Lecture Notes: A Nanobody Against a PH Domain, One Mutation at a Time

An acidic glutamate stands out at this site: it sits on a strand of the target with leucine, methionine and valine side chains nearby, so a binder must deal with both charge and grease. The target is a PH domain-containing protein from Bacillota, and the binder is a nanobody. The structures and effects below all come from a prediction model, and real binding may differ.

Target sequence: MFEQDMESALDNQKLKEEWVAALLGLMRQLKEWTVEQIKVWQAEAGDRVIPNVIELTTERNEQYIGRYYAPMLVITAENCLVEILPAGRFAIGAIGRVDMMSGRRSYSFLYSRRKGWVCMENRRPLTKELYLELLNQLA

Starting nanobody: DVQLVESGGGLVQPGGSLRLSCAASESISSFKFMAWYRQGPGEQRELVAVIKRDGRTFYADSVKGRFTISRDNAKNMVYLLMSNLRPEDTAVYYCNRTSGPPWGQGTQVTVSS

Predicted complex (target, then binder):
Amino acid sequence: MFEQDMESALDNQKLKEEWVAALLGLMRQLKEWTVEQIKVWQAEAGDRVIPNVIELTTERNEQYIGRYYAPMLVITAENCLVEILPAGRFAIGAIGRVDMMSGRRSYSFLYSRRKGWVCMENRRPLTKELYLELLNQLA
Amino acid sequence: DVQLVESGGGLVQPGGSLRLSCAASESISSFKFMAWYRQGPGEQRELVAVIKRDGRTFYADSVKGRFTISRDNAKNMVYLLMSNLRPEDTAVYYCNRTSGPPWGQGTQVTVSS
Repeated sequence: MFEQDMESALDNQKLKEEWVAALLGLMRQLKEWTVEQIKVWQAEAGDRVIPNVIELTTERNEQYIGRYYAPMLVITAENCLVEILPAGRFAIGAIGRVDMMSGRRSYSFLYSRRKGWVCMENRRPLTKELYLELLNQLA
Repeated sequence: DVQLVESGGGLVQPGGSLRLSCAASESISSFKFMAWYRQGPGEQRELVAVIKRDGRTFYADSVKGRFTISRDNAKNMVYLLMSNLRPEDTAVYYCNRTSGPPWGQGTQVTVSS
């Protein structure tokens, strides 16, 4: 009764904290990889359009864990915009999902304690190489 | 090519407000997004605000709650309403439908006491 309700509330708070920490880590890593690649492109001679990236804070309200703030990324490039944002937590076999989308095209990353972040569509672990490949395909 | 002309900048005191305008030479309703960027003295150009075709908006954390991007498709105009201005908002402001060239001349905003 009261013990189960309190245990459930503490479990949900722990889950929220774990999910938010995973999101912060992911978005920081993706922003770092993006900025690193922008520096490479800026150093190259040519007429490439250089993307811009911002990290911003979005408010979420999800079943069981309630309201929280989470990071997201917005990347602007030549006539396209890529959003990287937390999606719902109701992904099978994962703690949560992040979507990377531009218009109707998208890729999703699933987070689990055992595997970390994995791309849903191709089952590959998230690396800088994979991330930049997907960003290029969305742009 | 689409020509974009920024206007509405000026000198304001801290806490003041300005509305920037961006006039487009052709229809903006087909653009996937419009954005405002700014470049302060000795700084790189940074993204400030975005408005998507569907009306959704995004703001850099440094301006969230103080700046509002909007558009009027009938007038081919994009606006940036800036309130509670701070000295660190001092910059040349640019609008664009992309993240790169060509850039307009921009409009200078100076926040100084």

Residues are numbered sequentially along each chain. The glutamate is E83 of the target. In the starting model, the binder's K52 and R56 both formed salt bridges with it, while the binder's F58 lay against it and against target residues L56, M72 and V74. Nearby, the binder's F33 and V50 covered target L81, and F33 also met T76 and C80. At the other end of the interface, the binder's S99 reached the target loops around I50, P51 and A77. Framework residues helped too: binder Y37 hydrogen-bonded to target T76, and binder D61 to target T57. Each variant below carried one mutation and was compared with the parent, the best design up to that point.

1. The first mutation was F to P at position 33 of the binder, in CDR1. The variant was expected to be a far weaker binder, so the parent stayed. In the parent, F33 lay against target residues T76, C80 and L81. With P33, the model could not place the binder with confidence, so there were no new contacts to read. A likely reason is that proline is smaller and lacks the aromatic ring that covered this patch.

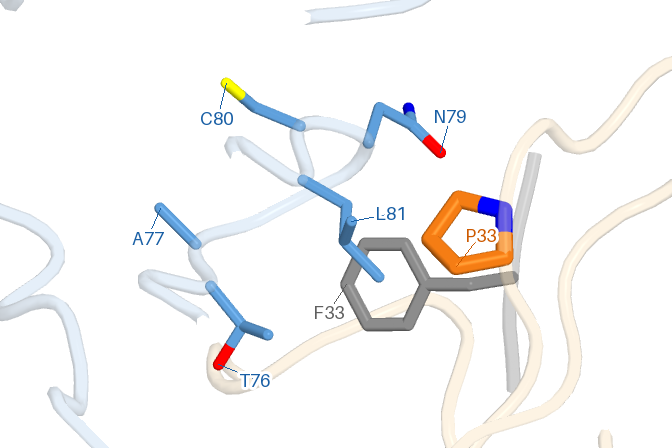
F to P at position 33 of the binder, old side chain in gray and new one in orange, with target residues including T76, C80 and L81 in blue. These views use one predicted model apiece and draw its polar contacts as dashes; a bond that most other predictions lack is treated as absent in the text.

2. The next mutation was F to N at the same position, 33. It was predicted to be severely damaging, and the parent was kept. The same three target neighbors, T76, C80 and L81, were at stake, and again no reliable placement emerged. Asparagine is polar and smaller than phenylalanine, which probably suits the greasy side chain of L81 poorly.

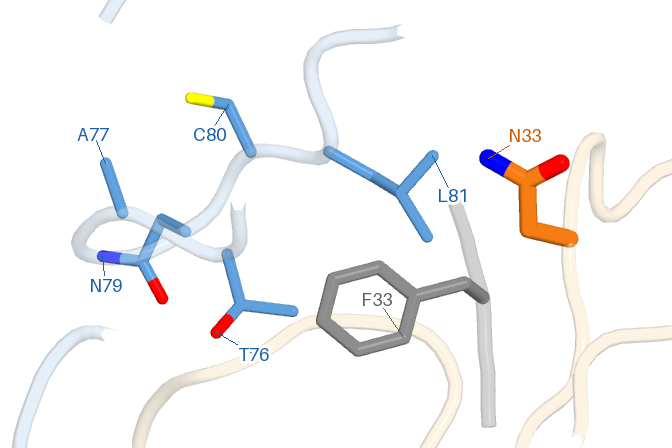
F to N at position 33 of the binder, near target residues T76, C80 and L81.

3. Position 33 was then changed from F to M. Predicted binding was much weaker, and the parent remained in place. Methionine is hydrophobic, as phenylalanine is, yet the model still found no dependable position for the variant against T76, C80 and L81 of the target. Grease alone therefore seemed not to be enough; the missing aromatic ring may have mattered.

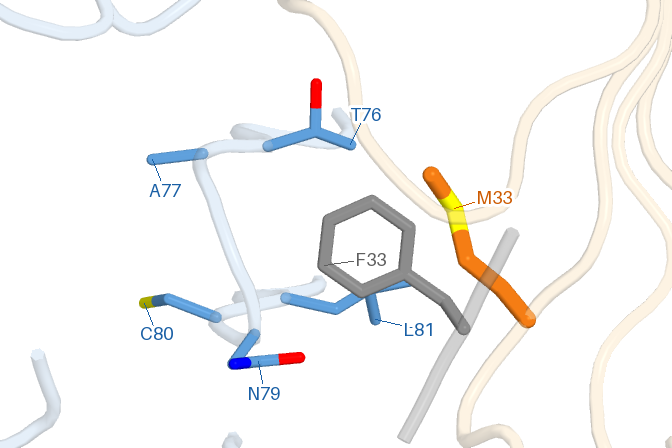
F to M at position 33 of the binder, near target residues T76, C80 and L81.

4. This variant carried R to S at position 97 of the binder, in CDR3. The mutation was predicted to diminish binding greatly, so the parent was unchanged. R97 had made only marginal contact with target N79, and the variant's own placement was too uncertain to interpret. Serine is shorter and has no charge, but so slight a contact does not explain so large a predicted loss.

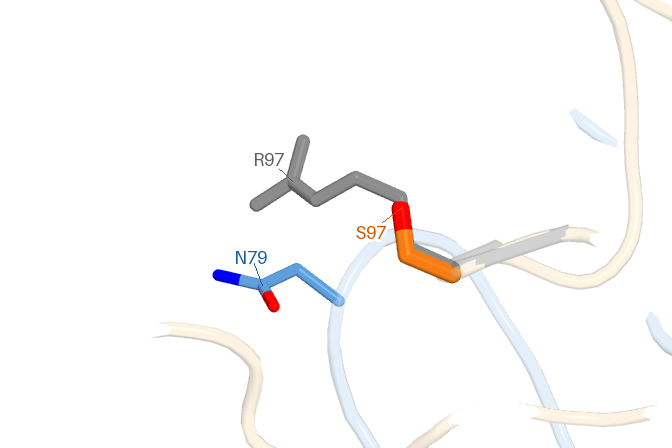
R to S at position 97 of the binder, laid onto the earlier design's pose, near target residue N79.

5. The mutation here was F to W at position 33 of the binder. It was expected to make a far weaker binder, and the parent carried on. Tryptophan keeps an aromatic side chain, but the model lost its confident placement once more. Since tryptophan is larger than phenylalanine, the space beside target T76, C80 and L81 may not have accommodated it.

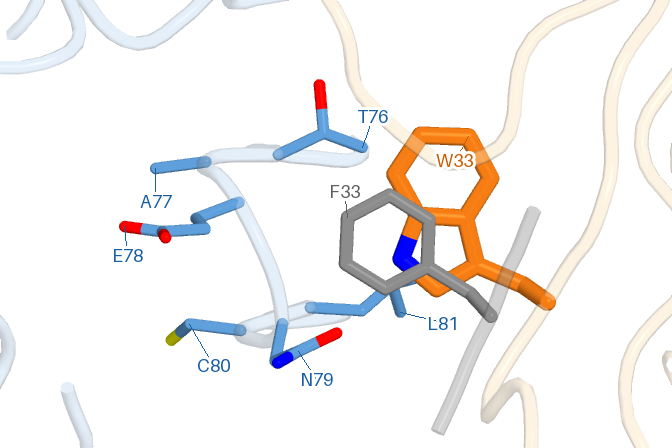
F to W at position 33 of the binder, near target residues T76, N79, C80 and L81.

6. Attention moved to CDR3 of the binder, with G to P at position 100. The mutation was predicted to be highly damaging, and the parent was retained. G100 had only grazed target V49, and the variant gave no trustworthy arrangement to compare. Proline is bulkier and more rigid than glycine, which may be hard to fit into this loop.

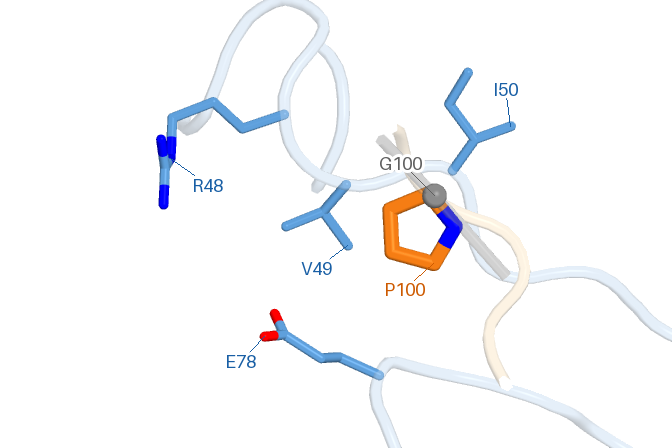
G to P at position 100 of the binder, near target residues V49, I50 and E78.

7. The mutation was T to S at position 98 of the binder, also in CDR3. Predicted binding was much stronger, and this variant became the new parent. T98 had rested against target E78, and S98 did the same. Serine is slightly smaller than threonine and keeps the hydroxyl group, but the listed contacts do not account for the size of the gain.

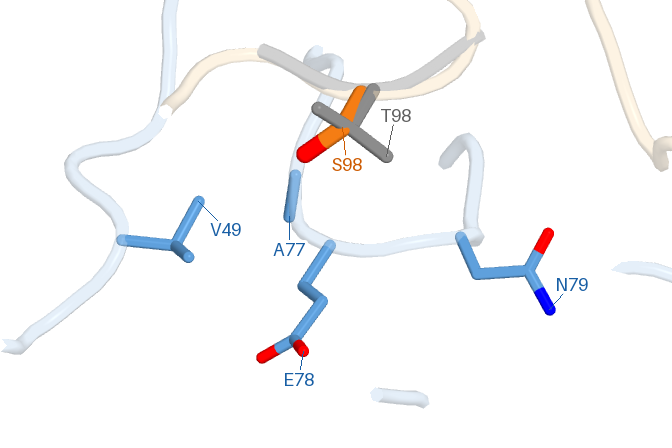
T to S at position 98 of the binder, near target residues A77, E78 and N79.

8. On the S98 parent, position 100 of the binder was changed from G to D. The variant was expected to bind far more weakly, and the parent stayed. As with proline, the model did not settle on a clear placement, and the old contact with target V49 was slight to begin with. Aspartate, like proline, is larger than glycine, so lack of room is a plausible common cause.

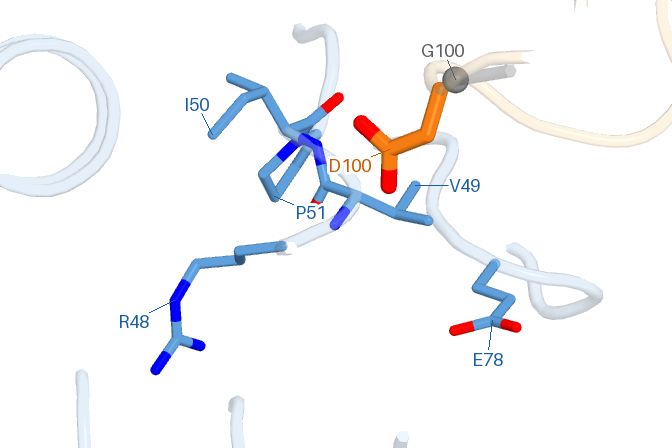
G to D at position 100 of the binder, laid onto the earlier design's pose, near target residues V49, P51 and E78.

9. Next came S to N at position 99 of the binder. Predicted binding was much weaker, so the parent held. In the parent, the S99 side chain hydrogen-bonded to the backbone of target I50 and T76, its backbone paired with that of A77, and it lay against P51, T76 and A77. N99 kept the bond to I50 and touched N52 and T76, but the other hydrogen bonds were gone. A new bond from the backbone of binder K32 to target N79 did not make up for this. Asparagine's larger side chain probably disturbed a close fit.

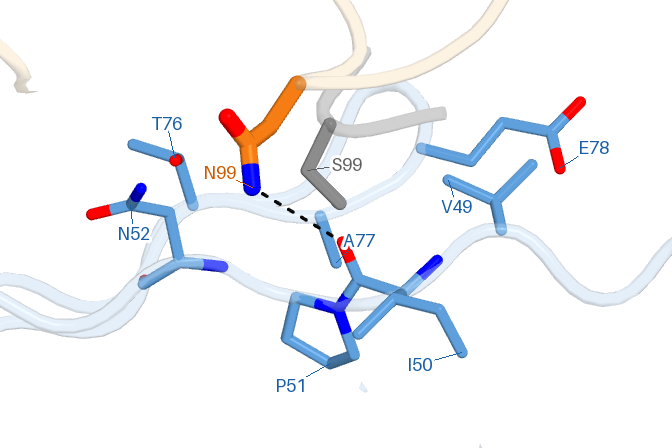
S to N at position 99 of the binder, near target residues I50, P51, N52, T76 and A77.

10. In CDR2 of the binder, V was changed to I at position 50. The mutation was predicted to be damaging, though less drastically than many of the others, and the parent was kept. V50 had covered target L81; I50 of the variant covered L81 and reached T76 as well. Elsewhere, binder K32 lost its hydrogen bond to the backbone of target N79, and binder L47 lost its contact with T76. The slightly larger isoleucine may have crowded its neighbors.

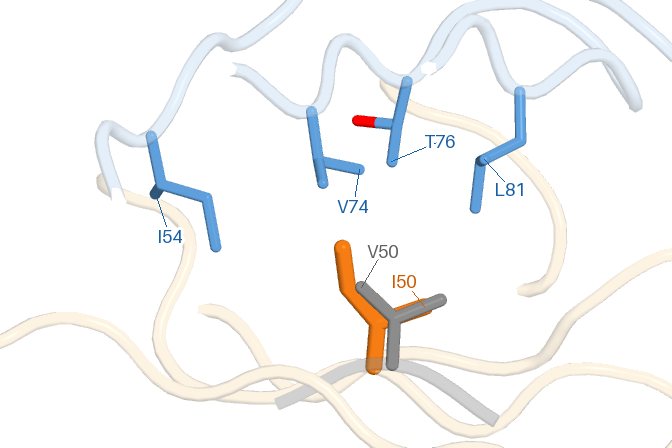
V to I at position 50 of the binder, near target residues V74, T76 and L81.

11. Back at position 99, the mutation was S to Q. It was predicted to be very damaging, leaving the parent as it was. The parent's S99 contacts, with the target backbone at I50, T76 and A77, could not be traced in the variant, because its placement was not reliable. Glutamine is polar like serine but considerably longer, so size again looks like the likelier problem.

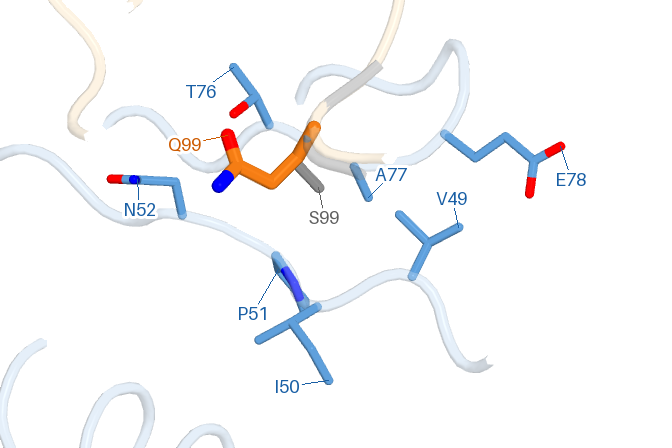
S to Q at position 99 of the binder, near target residues I50, P51, T76 and A77.

12. The mutation was T to I at position 57 of the binder, in CDR2. It was predicted to be advantageous, and the variant became the parent. Neither T57 nor I57 of the binder held a lasting contact with the target. The one listed change was elsewhere, a hydrogen bond from binder Q44 to target Q42. Whether that bond lay behind the predicted gain cannot be told from the contacts.

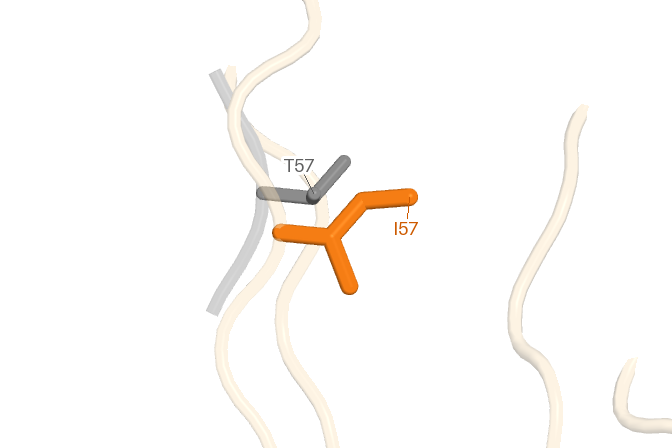
T to I at position 57 of the binder, with no target residue close enough to be drawn.

13. With I57 in place, R was mutated to S at position 53 of the binder, in CDR2. The mutation was predicted to be tolerated, with binding about the same, so the parent was not replaced. R53 had no steady partner on the target, and neither did S53. Losing a long, charged side chain should matter little where it meets nothing.

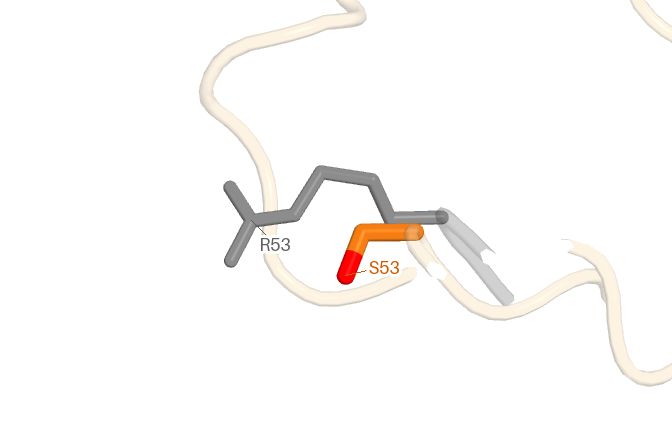
R to S at position 53 of the binder, with no target residue close enough to be drawn.

14. The next variant had F to R at position 58 of the binder. The mutation was predicted to boost binding, and it was carried forward in the new parent. F58 had lain against target L56, M72, V74 and E83. R58 kept M72 and formed a salt bridge with E83, while binder R56 gave up its own salt bridge there. The backbone of binder R45 gained a hydrogen bond to target N52, but the bond between Q44 and target Q42 was lost, and binder K32 came near the like charge of target R105. Arginine's positive charge beside the acidic E83 is the likeliest benefit.

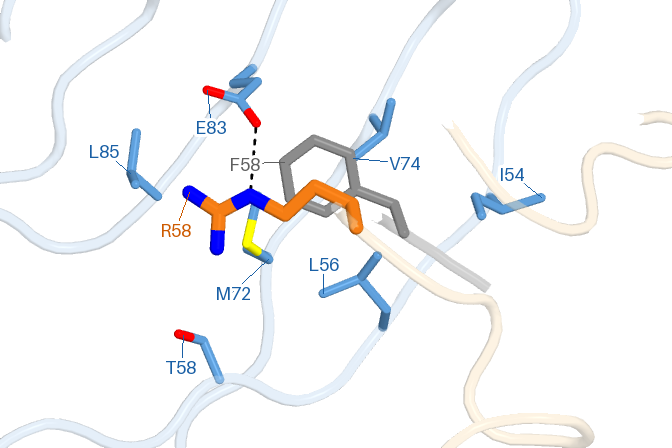
F to R at position 58 of the binder, near target residues L56, M72, V74 and E83.

15. R to S at position 53 was then tried again, now on the parent carrying R58. Once more the variant was expected to bind about as well as the parent, which stayed. S53 still had no steady contact with the target. A backbone hydrogen bond appeared between binder R97 and target N79, with no visible effect on the prediction. The position seemed indifferent in both settings.

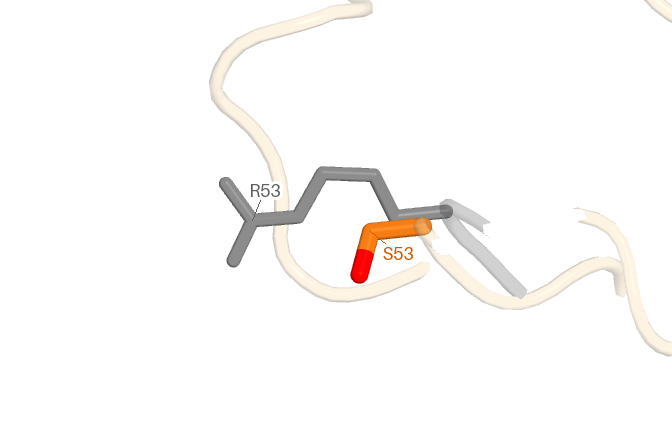
R to S at position 53 of the binder, on the later parent, with no target residue close enough to be drawn.

16. Position 99 of the binder was tested with S to Y. The variant was expected to be a far weaker binder, and the parent was kept. Y99 touched more of the target, meeting I50, P51, N52, T76 and A77, and its backbone still paired with A77. However, the side-chain hydrogen bonds to the backbone of I50 and T76 were lost, as were the contacts of binder Y37 with N52 and of binder L47 with T76. Tyrosine's bulk probably cost more than its extra contact returned.

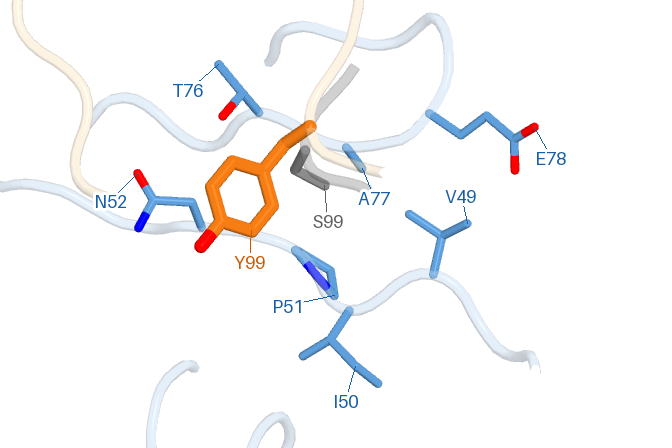
S to Y at position 99 of the binder, near target residues I50, P51, N52, T76 and A77.

17. At position 58 of the binder, R was mutated to D. Predicted binding was much weaker, so the parent was retained. R58 had formed a salt bridge with target E83; D58 placed a second negative charge close to it and rested against L56 instead. Binder R56 recovered its salt bridge with E83, but binder V50 lost L81 and binder L47 lost T76. Repulsion between like charges is the simplest reading.

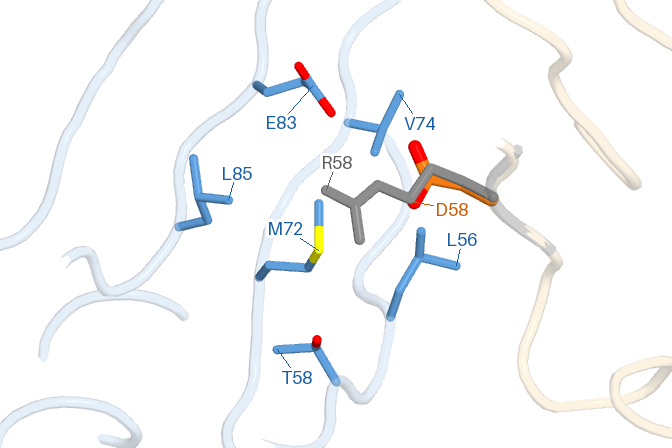
R to D at position 58 of the binder, near target residues L56, M72, V74 and E83.

18. The mutation was V to D at position 50 of the binder. It was predicted to be severely damaging, and the parent stood. V50 had covered target L81, and the model gave no firm placement for the variant with D50. A charged side chain is a poor match for a leucine, which probably explains much of the loss.

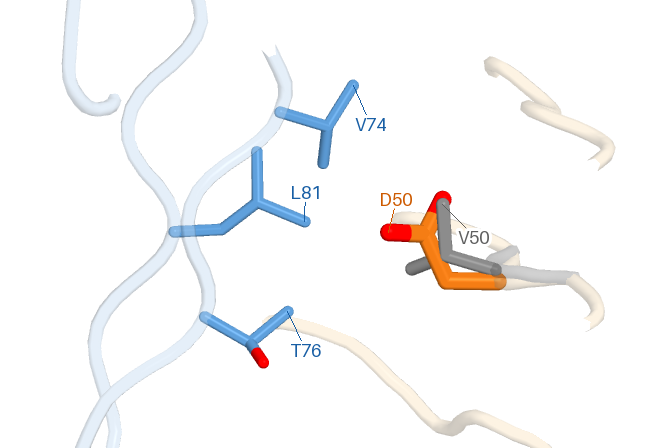
V to D at position 50 of the binder, laid onto the earlier design's pose, near target residues V74, T76 and L81.

The best design overall was therefore the parent that came out of the fourteenth variant. It carried S98, I57 and R58, and was predicted to bind far more strongly than the starting nanobody.

Final nanobody: DVQLVESGGGLVQPGGSLRLSCAASESISSFKFMAWYRQGPGEQRELVAVIKRDGRIRYADSVKGRFTISRDNAKNMVYLLMSNLRPEDTAVYYCNRSSGPPWGQGTQVTVSS

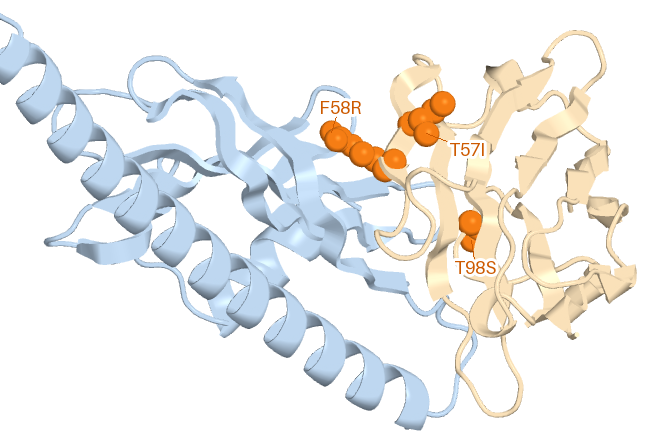
The whole final complex, with the target in pale blue, the binder in pale orange and the side chains that differ from the start as orange spheres.

What does this target want from a binder? The predictions favor positive charge around E83 of the target. In the final model, binder K52 and R58 both formed salt bridges with it. At position 58, arginine was predicted to do better than phenylalanine, and aspartate far worse, so an acidic side chain is best avoided there.

Beside this charged spot, the target offers a greasier patch around L81, with T76 and C80 close by. The predictions favor phenylalanine at position 33: proline, asparagine, methionine and tryptophan all fared far worse, which suggests a need for an aromatic ring of just that size. At position 50 they favor valine. Isoleucine was a little too much, and a charged aspartate was far worse.

The target loops around I50, P51 and A77 call for a small side chain at position 99 that can hydrogen-bond to the backbone. Serine did this, while asparagine, glutamine and tyrosine, all larger, were each predicted to be much weaker. Glycine is similarly favored at position 100, where both proline and aspartate failed in the model. Serine is favored over threonine at position 98, though the contacts do not say why.

Some lessons are less certain. Arginine is favored over serine at position 97 despite its slight contact, and isoleucine over threonine at position 57 without any steady contact of its own. Position 53 appeared free to vary between arginine and serine. Binder residues Y37, L47, D61 and K64 also met the target in the final model, with D61 and K64 both hydrogen-bonding to T57, but none of them was mutated, so their importance remains untested. Overall, the predictions favor matching charge at E83, keeping F33 and V50 over the greasy patch, and avoiding bulk where CDR3 meets the loops.